Shaping an antibody Fv against Transcription elongation factor 1 homolog

A tryptophan on a strand of the target is our landmark, with a glutamate beside it and a cysteine-bearing loop a few residues away. The target is the eukaryotic Transcription elongation factor 1 homolog, and our binder is an antibody Fv. Every structure here, and every gain, loss or tie, is computed rather than measured.

Here is the target: MGKRKSSRKPQGSKKREPLETQFTCLFCNHPKAVTCKIDTTARIGYLKCKVCGQEWSHDTDALSEPIDVYSLWIDACEEVNKEN

And here is the starting design: VH: DVQLQESGPSLVKPSQTLSLTCSVTGDSITDGFWSWIRKFPGNRLEYMGYVGIYDYTLYNPSLKSRISITRDTSKNQYYLDLNSVTTEDTATYYCANSDLGYWGQGTLVTVSA VL: DIVLTQSPATLSVTPGNSVSLSCRASQSVYSVLHWYQQKSHESPRLLIKAARVRESGIPSRFSGSGSGTDFTLSINSVETEDFGMYFCQQGSSLNKTFGGGTKLEIK

This is the structural model for those sequences.
């Protein structure tokens, strides 16, 4: 090879992979069915399952990402299960 | 952008089936949740149910034995069938999208002998 | 079912004054609480979603607050076009429910 393919190493990624915003629904188990969004002005995150319609929302802070909303939802669902 | 329009009869006799159509323009009904809501005399609102992706449906438990919500994606329409109606089903019926941000104009259906 | 209790049932106000409308849930709905306005002979109009997020095109005089079981819709400096019915709606459970409504009327 005599020459290095610099476009692969120095470029890094031409396209940054965004943080995951779609997740598996805990209720209907469909993959990529739950979309999490954050309103940074109102400091609230919300999610909705496009298949079964489950929706949820919670307060967020300036550093919150969509996956954090999903994690909070998982925690809330686990709390309900412990009380049952 | 998105517009919903209810159509169907305004008068239905007891024990018959109430059948309504919602015509949607400005968006495809292939995704999302396409709902029916009704408002009784006295301003009480009741969420009836929806049809969505994969023809998945969810119905208000109080109506579950009588209600059917279906869709025809080729016509961009979805439908309400409510069986065995009584005068208690007299209401204004609305179709609405999944976020309930877009509503039809509503259609008054009277159930009377 | 999650019961939403709205109070007061009727609220009389002089235009220019501010009001607060209450919605109380029978169990926690987290922040999955939405507010609608319905004027005579019109369809409901979404004002506030997720307890405090104003829908596009809604005037800034409308604001929402609360979480869990106690929620408030506030209208600062009520205008004449604001009179009508106001409903809260929870989406926390799949069996969505509405409150009984508050009628906002001119004093």
């Amino acid at each position: 090879m005599g020459k290095r393919k610099s476009s692969r190493k120095p470029q890094g990624s031409k396209k940054r992979e965004p943080l995951e915003t779609q997740f598996t629904c805990l209720f209907c188990n469909h993959p990529k069915a739950v979309t999490c969004k954050i309103d940074t002005t109102a400091r609230i995150g919300y999610l909705k399952c496009k298949v079964c319609g489950q929706e949820w929302s919670h307060d967020t802070d300036a550093l919150s990402e969509p996956i954090d909303v999903y994690s909070l939802w998982i925690d809330a669902c686990e709390e309900v299960n412990k009380e049952n | 952008d998105v517009q919903l329009q209810e159509s169907g009869p305004s008068l239905v006799k007891p024990s018959q089936t109430l059948s309504l159509t919602c015509s949607v323009t400005g968006d495809s009904i292939t995704d999302g949740f396409w709902s029916w809501i009704r408002k009784f005399p006295g301003n009480r609102l009741e969420y009836m149910g929806y049809v969505g992706i994969y023809d998945y449906t969810l119905y208000n438990p109080s109506l579950k034995s009588r209600i059917s919500i279906t869709r025809d994606t080729s016509k961009n329409q979805y439908y309400l069938d409510l069986n065995s109606v009584t005068t208690e089903d007299t209401a204004t019926y609305y179709c609405a999208n999944s976020d309930l941000g877009y509503w039809g104009q509503g259609t008054l259906v009277t159930v009377s002998a | 079912d999650i019961v939403l209790t709205q109070s007061p049932a009727t609220l009389s106000v002089t235009p220019g004054n501010s009001v607060s409308l209450s919605c109380r849930a029978s169990q926690s709905v987290y922040s999955v609480l939405h507010w609608y306005q319905q004027k005579s002979h019109e369809s409901p109009r979404l004002l506030i979603k997720a307890a405090r997020v104003r829908e596009s095109g809604i005037p800034s005089r409308f604001s929402g607050s609360g979480s869990g079981t106690d929620f408030t819709l506030s209208i600062n400096s009520v205008e004449t076009e604001d009179f009508g019915m106001y409903f809260c709606q929870q989406g926390s459970s799949l069996n969505k429910t509405f409150g009984g409504g508050t009628k906002l009327e001119i004093k």

Numbering runs sequentially along each chain, with no antibody scheme. At the start, the heavy chain covers target K48 to G53, while the light chain follows the strand through our landmark, target W56. We compare each candidate with the working design, the best one so far.

We begin with light-chain L94H, for which the model predicts essentially unaltered binding. The CDR-L3 leucine packs against target G53 and Q54, whereas histidine only grazes target C52 and Q54. Heavy-chain Y50 picks up packing on target C52, which may compensate. We keep the leucine.

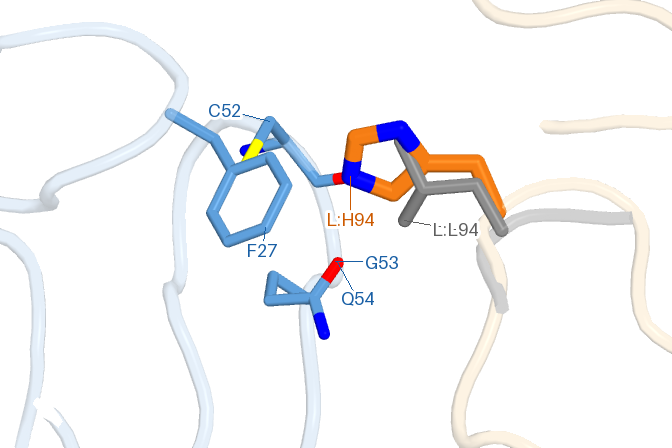
Light-chain L94H near target F27, C52, G53 and Q54, with the old side chain gray, the new one orange and the target blue. Each close-up shows one of several predicted models, with close polar atoms joined by dashes; the text goes by what most predictions agree on, which may be fewer bonds.

Consider light-chain V32D, which is expected to worsen binding. This CDR-L1 valine lies against target E55 and W56, and its backbone hydrogen-bonds to target S57. The variant cannot be placed with confidence, but a carboxylate plausibly suits neither the acidic neighbor nor the aromatic one. Valine stays.

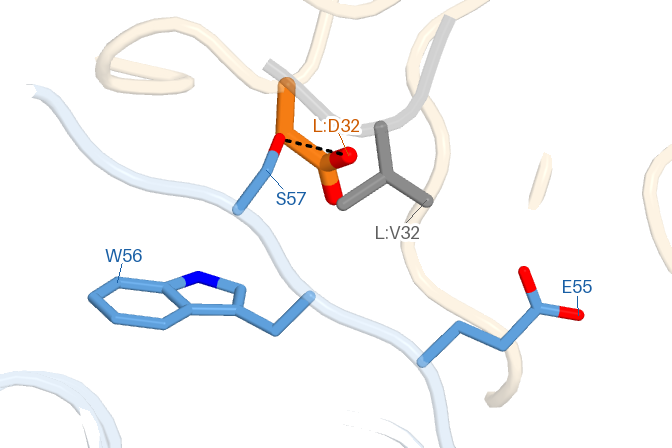
Light-chain V32D beside target E55, W56 and S57.

Heavy-chain F33H + heavy-chain Y56F + light-chain G91S is predicted to reduce affinity sharply. Heavy-chain F33, in CDR-H1, spreads over target K48 and K50 through G53. Heavy-chain Y56, in CDR-H2, covers target V51 and C52, and the CDR-L3 glycine just brushes target E55. No reliable pose emerges, and this candidate alone cannot tell us which edit is responsible.

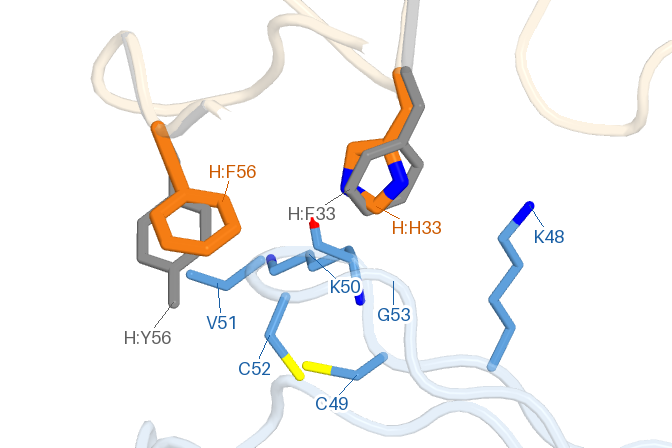
Heavy-chain F33H + Y56F, laid onto the earlier pose, with target K48 through G53.

Heavy-chain Y56F by itself is, in the modelled complex, a strongly affinity-reducing change. It removes only a hydroxyl from the ring resting on target V51 and C52, yet the pose becomes uncertain. The contacts do not explain this, since that hydroxyl shows no bond to the target. The edit could account for the previous loss, and we retain tyrosine.

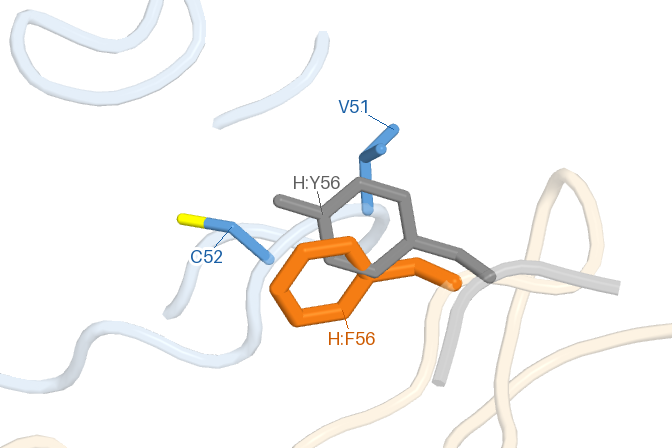
Heavy-chain Y56F, laid onto the earlier pose, beside target V51 and C52.

With light-chain Y30H, the prediction is a large loss in affinity. This CDR-L1 tyrosine rests on target W56 and on A76 in a target helix. We have no dependable pose for histidine, but its smaller, more polar ring probably covers that hydrophobic patch less well. Tyrosine stays here too.

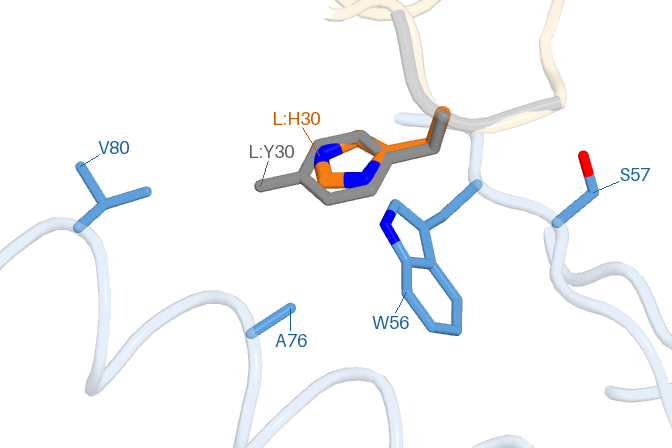
Light-chain Y30H, laid onto the earlier pose, near target W56 and A76.

What heavy-chain F33H alone does to predicted binding is essentially nothing. Histidine keeps the packing on target K50 through G53, gives up target K48, and adds hydrogen bonds to the backbone of target K50, V51 and G53. Meanwhile, light-chain V32 loses its backbone bond and light-chain K96 its salt bridge to target E55. The exchange appears to balance, and we stay with phenylalanine.

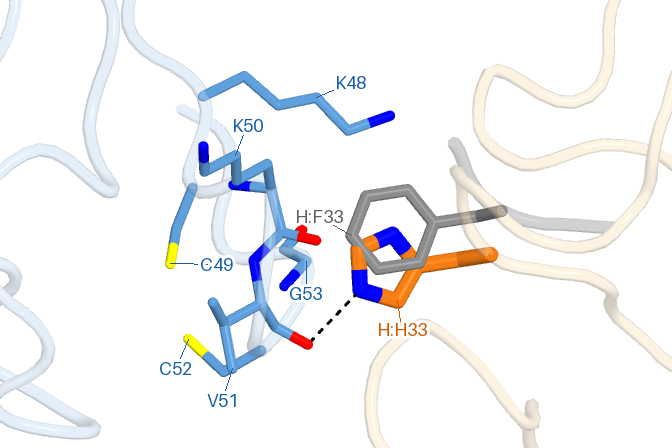
Heavy-chain F33H against target K48 through G53.

For heavy-chain S98N + light-chain G91S + light-chain K96R, the model reports severely impaired binding. In the working design, the CDR-H3 serine bonds through its backbone to target K48, while the CDR-L3 glycine and lysine sit by target E55. Arginine keeps the charge, but all three edits add bulk. Crowding is possible, though without a trustworthy pose we cannot say where, and we take none forward.

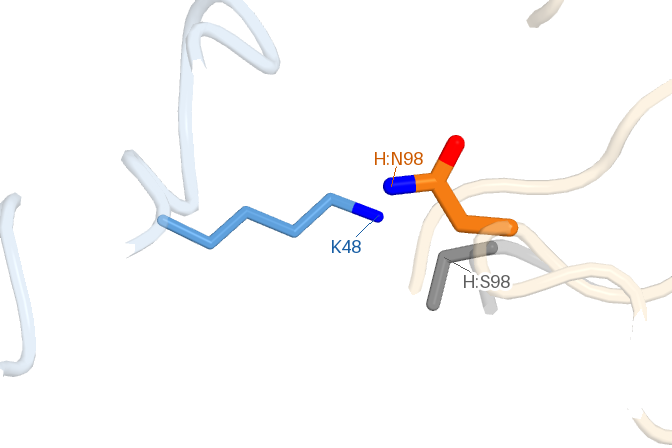
Heavy-chain S98N, laid onto the earlier pose, near target K48.

Now take heavy-chain Y50M + heavy-chain I53V + light-chain G91L, which should, by the calculation, worsen binding greatly. In CDR-H2, methionine cannot replace the tyrosine's hydrogen bond to the backbone of target C52, and valine offers less surface to target V51. Leucine adds bulk by target E55. Any of these might contribute, and the pose is unresolved, so we discard the set.

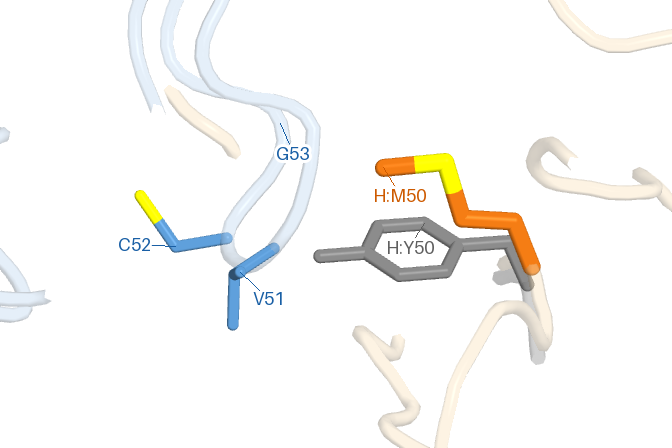
Heavy-chain Y50M, laid onto the earlier pose, beside target V51, C52 and G53.

Light-chain S31T is predicted to enhance affinity. The CDR-L1 serine touches target S57 and bonds to it through its own backbone. Threonine keeps that bond, adds hydrogen bonds to the S57 side chain and the backbone of target S57 and H58, and packs against target I44. Its extra methyl likely fills space while helping to orient the hydroxyl. Although the light-chain V32 backbone bond and K96 salt bridge drop out, this becomes the working design.

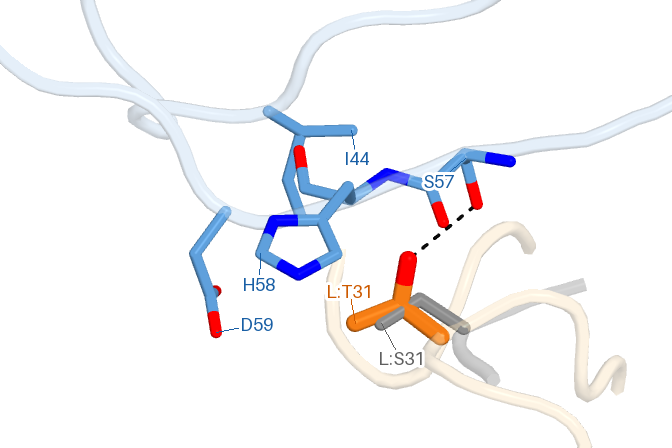
Light-chain S31T among target I44, S57, H58 and D59.

In the computed complex, heavy-chain I53Y is an affinity-neutral change. Tyrosine leans on target V51 just as isoleucine does, so the larger ring finds no new partner. Added packing elsewhere, including light-chain L94 on target F27, brings no clear benefit. Isoleucine remains in the working design.

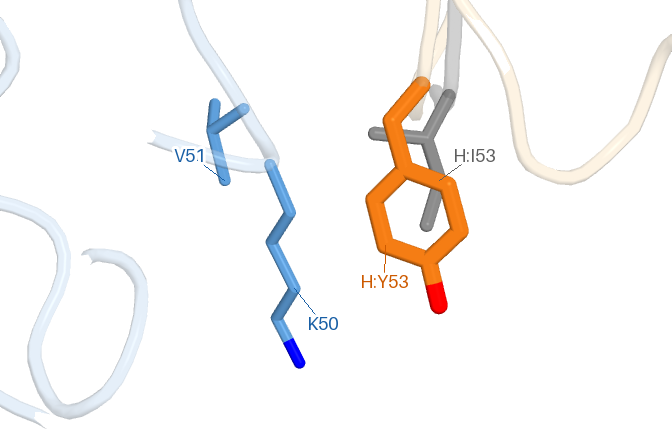
Heavy-chain I53Y beside target K50 and V51.

For heavy-chain Y50H + light-chain Y30R + light-chain T31K, we see a steep loss in predicted affinity. These edits shorten the ring that reaches target C52, remove the ring on target W56, and replace the hydroxyl at target S57 and H58 with a long cation. No credible pose remains to separate their effects, and all three are dropped.

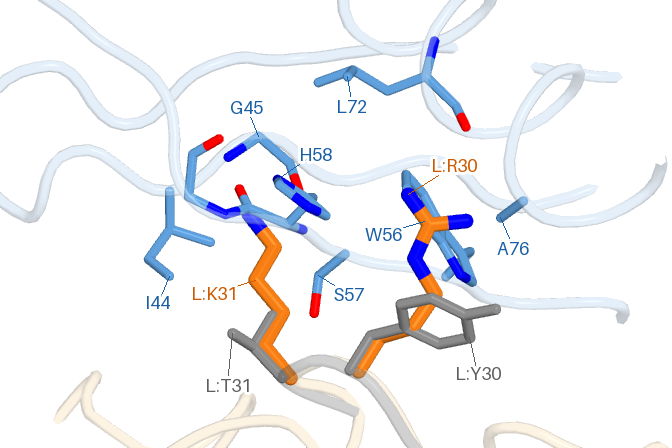
Light-chain T31K + Y30R, laid onto the earlier pose, near target I44, W56, S57, H58 and A76.

What light-chain T31N + R52I + S92Y does to modelled binding is reduce it greatly. The CDR-L2 arginine normally bonds to the backbone of target A42 and R43, lies along target I44 and forms a salt bridge with target D59. Isoleucine can offer only packing. The other edits alter the threonine at target S57 and enlarge a CDR-L3 serine whose backbone bonds to target Q54. The pose is uncertain and the cause unassigned, so we keep none.

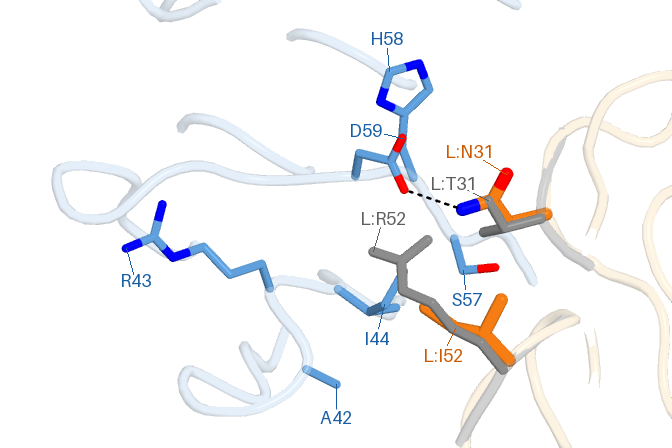
Light-chain T31N + R52I near target A42, R43, I44, S57, H58 and D59.

Given heavy-chain G32D + heavy-chain I53Y + light-chain L94H, the model predicts improved binding. The CDR-H1 aspartate makes glancing contact with target K48, where glycine has no steady partner, and their opposite charges may help. Tyrosine now covers target K50 as well as V51. Where leucine only packs on target Q54, histidine also hydrogen-bonds to it and reaches target F27. Two of these edits are neutral singly in earlier designs, but that does not establish the aspartate as the cause. All three enter the working design.

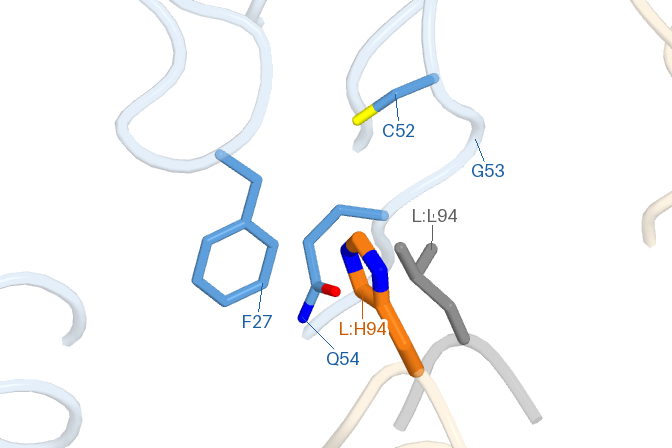
Light-chain L94H with target F27, C52, G53 and Q54.

Consider heavy-chain Y53Q + light-chain Y30L + light-chain G91Q, which is expected to weaken binding severely. One ring leaves target K50 and V51, another leaves target W56 and A76, and a side chain appears by target E55. Lost aromatic surface is a reasonable guess, but we have neither a firm pose nor an isolated edit. The working design stands.

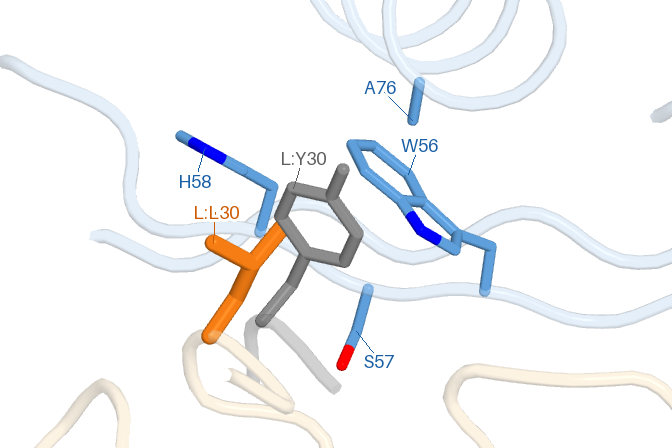
Light-chain Y30L near target W56, S57, H58 and A76.

Light-chain R52E is predicted to lower affinity dramatically. Glutamate still lies against target I44, but the bonds to the backbone of target A42 and R43 disappear, and the salt bridge with target D59 becomes a meeting of like charges. This pocket seems to need a positive hydrogen-bond donor, so arginine stays.

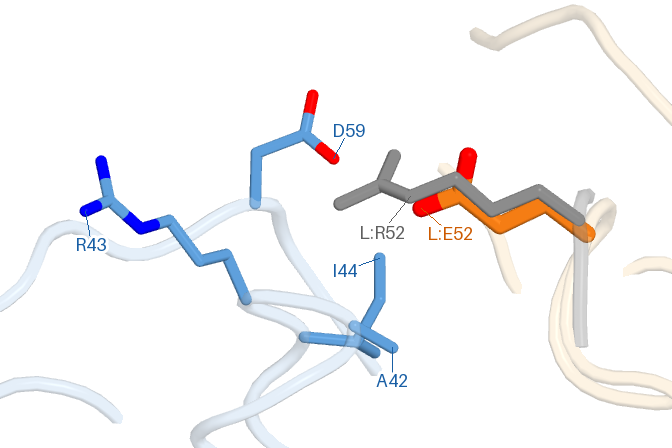
Light-chain R52E among target A42, R43, I44 and D59.

Heavy-chain L100D comes out of the modelling as an affinity-enhancing change. Neither leucine nor aspartate at this CDR-H3 position touches the target consistently, so the contacts offer no explanation. An effect on loop shape or overall charge is conceivable. We carry the aspartate forward.

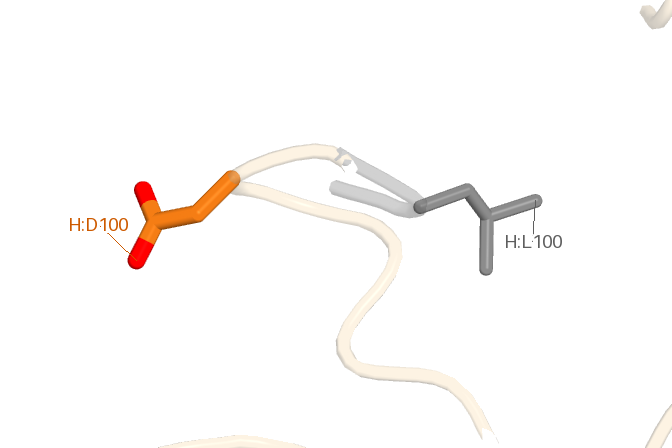
Heavy-chain L100D, with the old binder laid onto the new pose and no target residue close enough to draw.

With light-chain S93K, the computed result is a loss in affinity. The CDR-L3 serine only skims target Q54, and lysine skims both Q54 and target V80. It may be that a long, charged side chain is a burden here without an acidic partner. We keep serine.

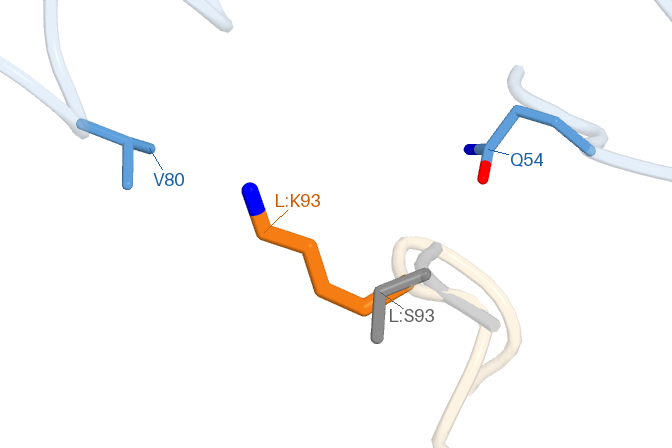
Light-chain S93K near target Q54 and V80.

What light-chain H94L does to predicted binding is reduce it. Leucine still reaches target F27 but loses both the packing and the hydrogen bond at target Q54. This isolates a contribution from histidine, which stays. Since the two residues tie in the starting design, where histidine makes no such bond, its advantage apparently depends on the surrounding design.

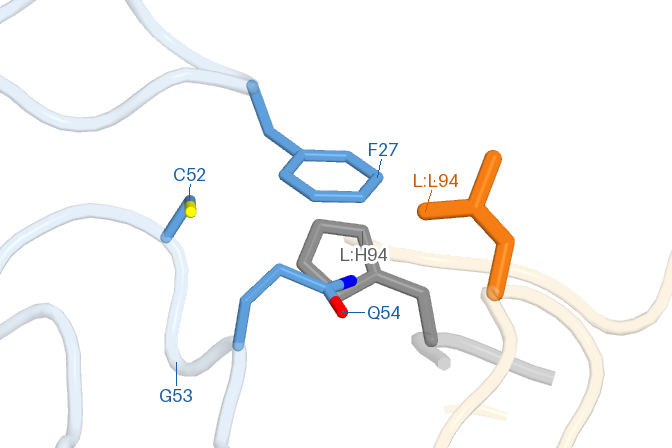
Light-chain H94L with target F27, C52, G53 and Q54.

The best design overall therefore carries heavy-chain G32D + I53Y + L100D and light-chain S31T + L94H. It is predicted to bind far better than the start, with moderate confidence in the modelled interface.

Here is its sequence: VH: DVQLQESGPSLVKPSQTLSLTCSVTGDSITDDFWSWIRKFPGNRLEYMGYVGYYDYTLYNPSLKSRISITRDTSKNQYYLDLNSVTTEDTATYYCANSDDGYWGQGTLVTVSA VL: DIVLTQSPATLSVTPGNSVSLSCRASQSVYTVLHWYQQKSHESPRLLIKAARVRESGIPSRFSGSGSGTDFTLSINSVETEDFGMYFCQQGSSHNKTFGGGTKLEIK

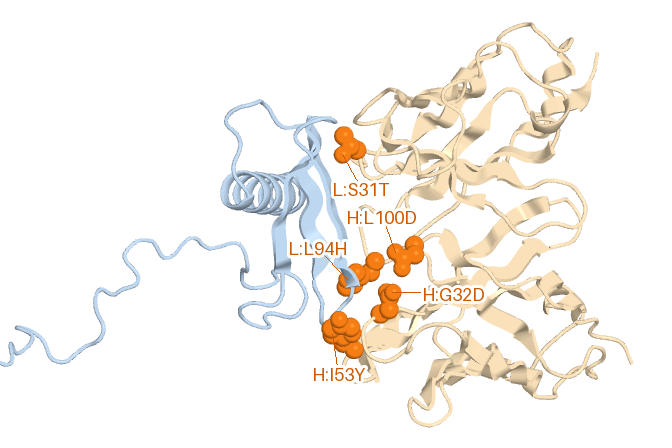
The final complex, with the target pale blue, the binder pale orange and side chains that differ from the start as orange spheres.

So what does this target want? Over its K50 to G53 loop, the predictions favor rings: phenylalanine or histidine at heavy-chain 33, and tyrosine specifically at heavy-chain 56. Heavy-chain Y50 bonds to that loop and heavy-chain D99 pairs with target K48, though neither is tested alone. Aspartate is preferred at heavy-chain 100, for reasons we cannot see.

Along the target's Q54 to D59 strand, the predictions favor light-chain Y30 over target W56, a compact hydroxyl-bearing threonine at light-chain 31, and nonpolar light-chain V32. They also favor light-chain R52 opposite target D59, and histidine at light-chain 94 when it can bond to target Q54. They argue against acids at light-chain 32 and 52, histidine at light-chain 30, lysine at light-chain 93 and phenylalanine at heavy-chain 56. Enlarging light-chain G91 calls for caution too, although it is only ever tried alongside other edits.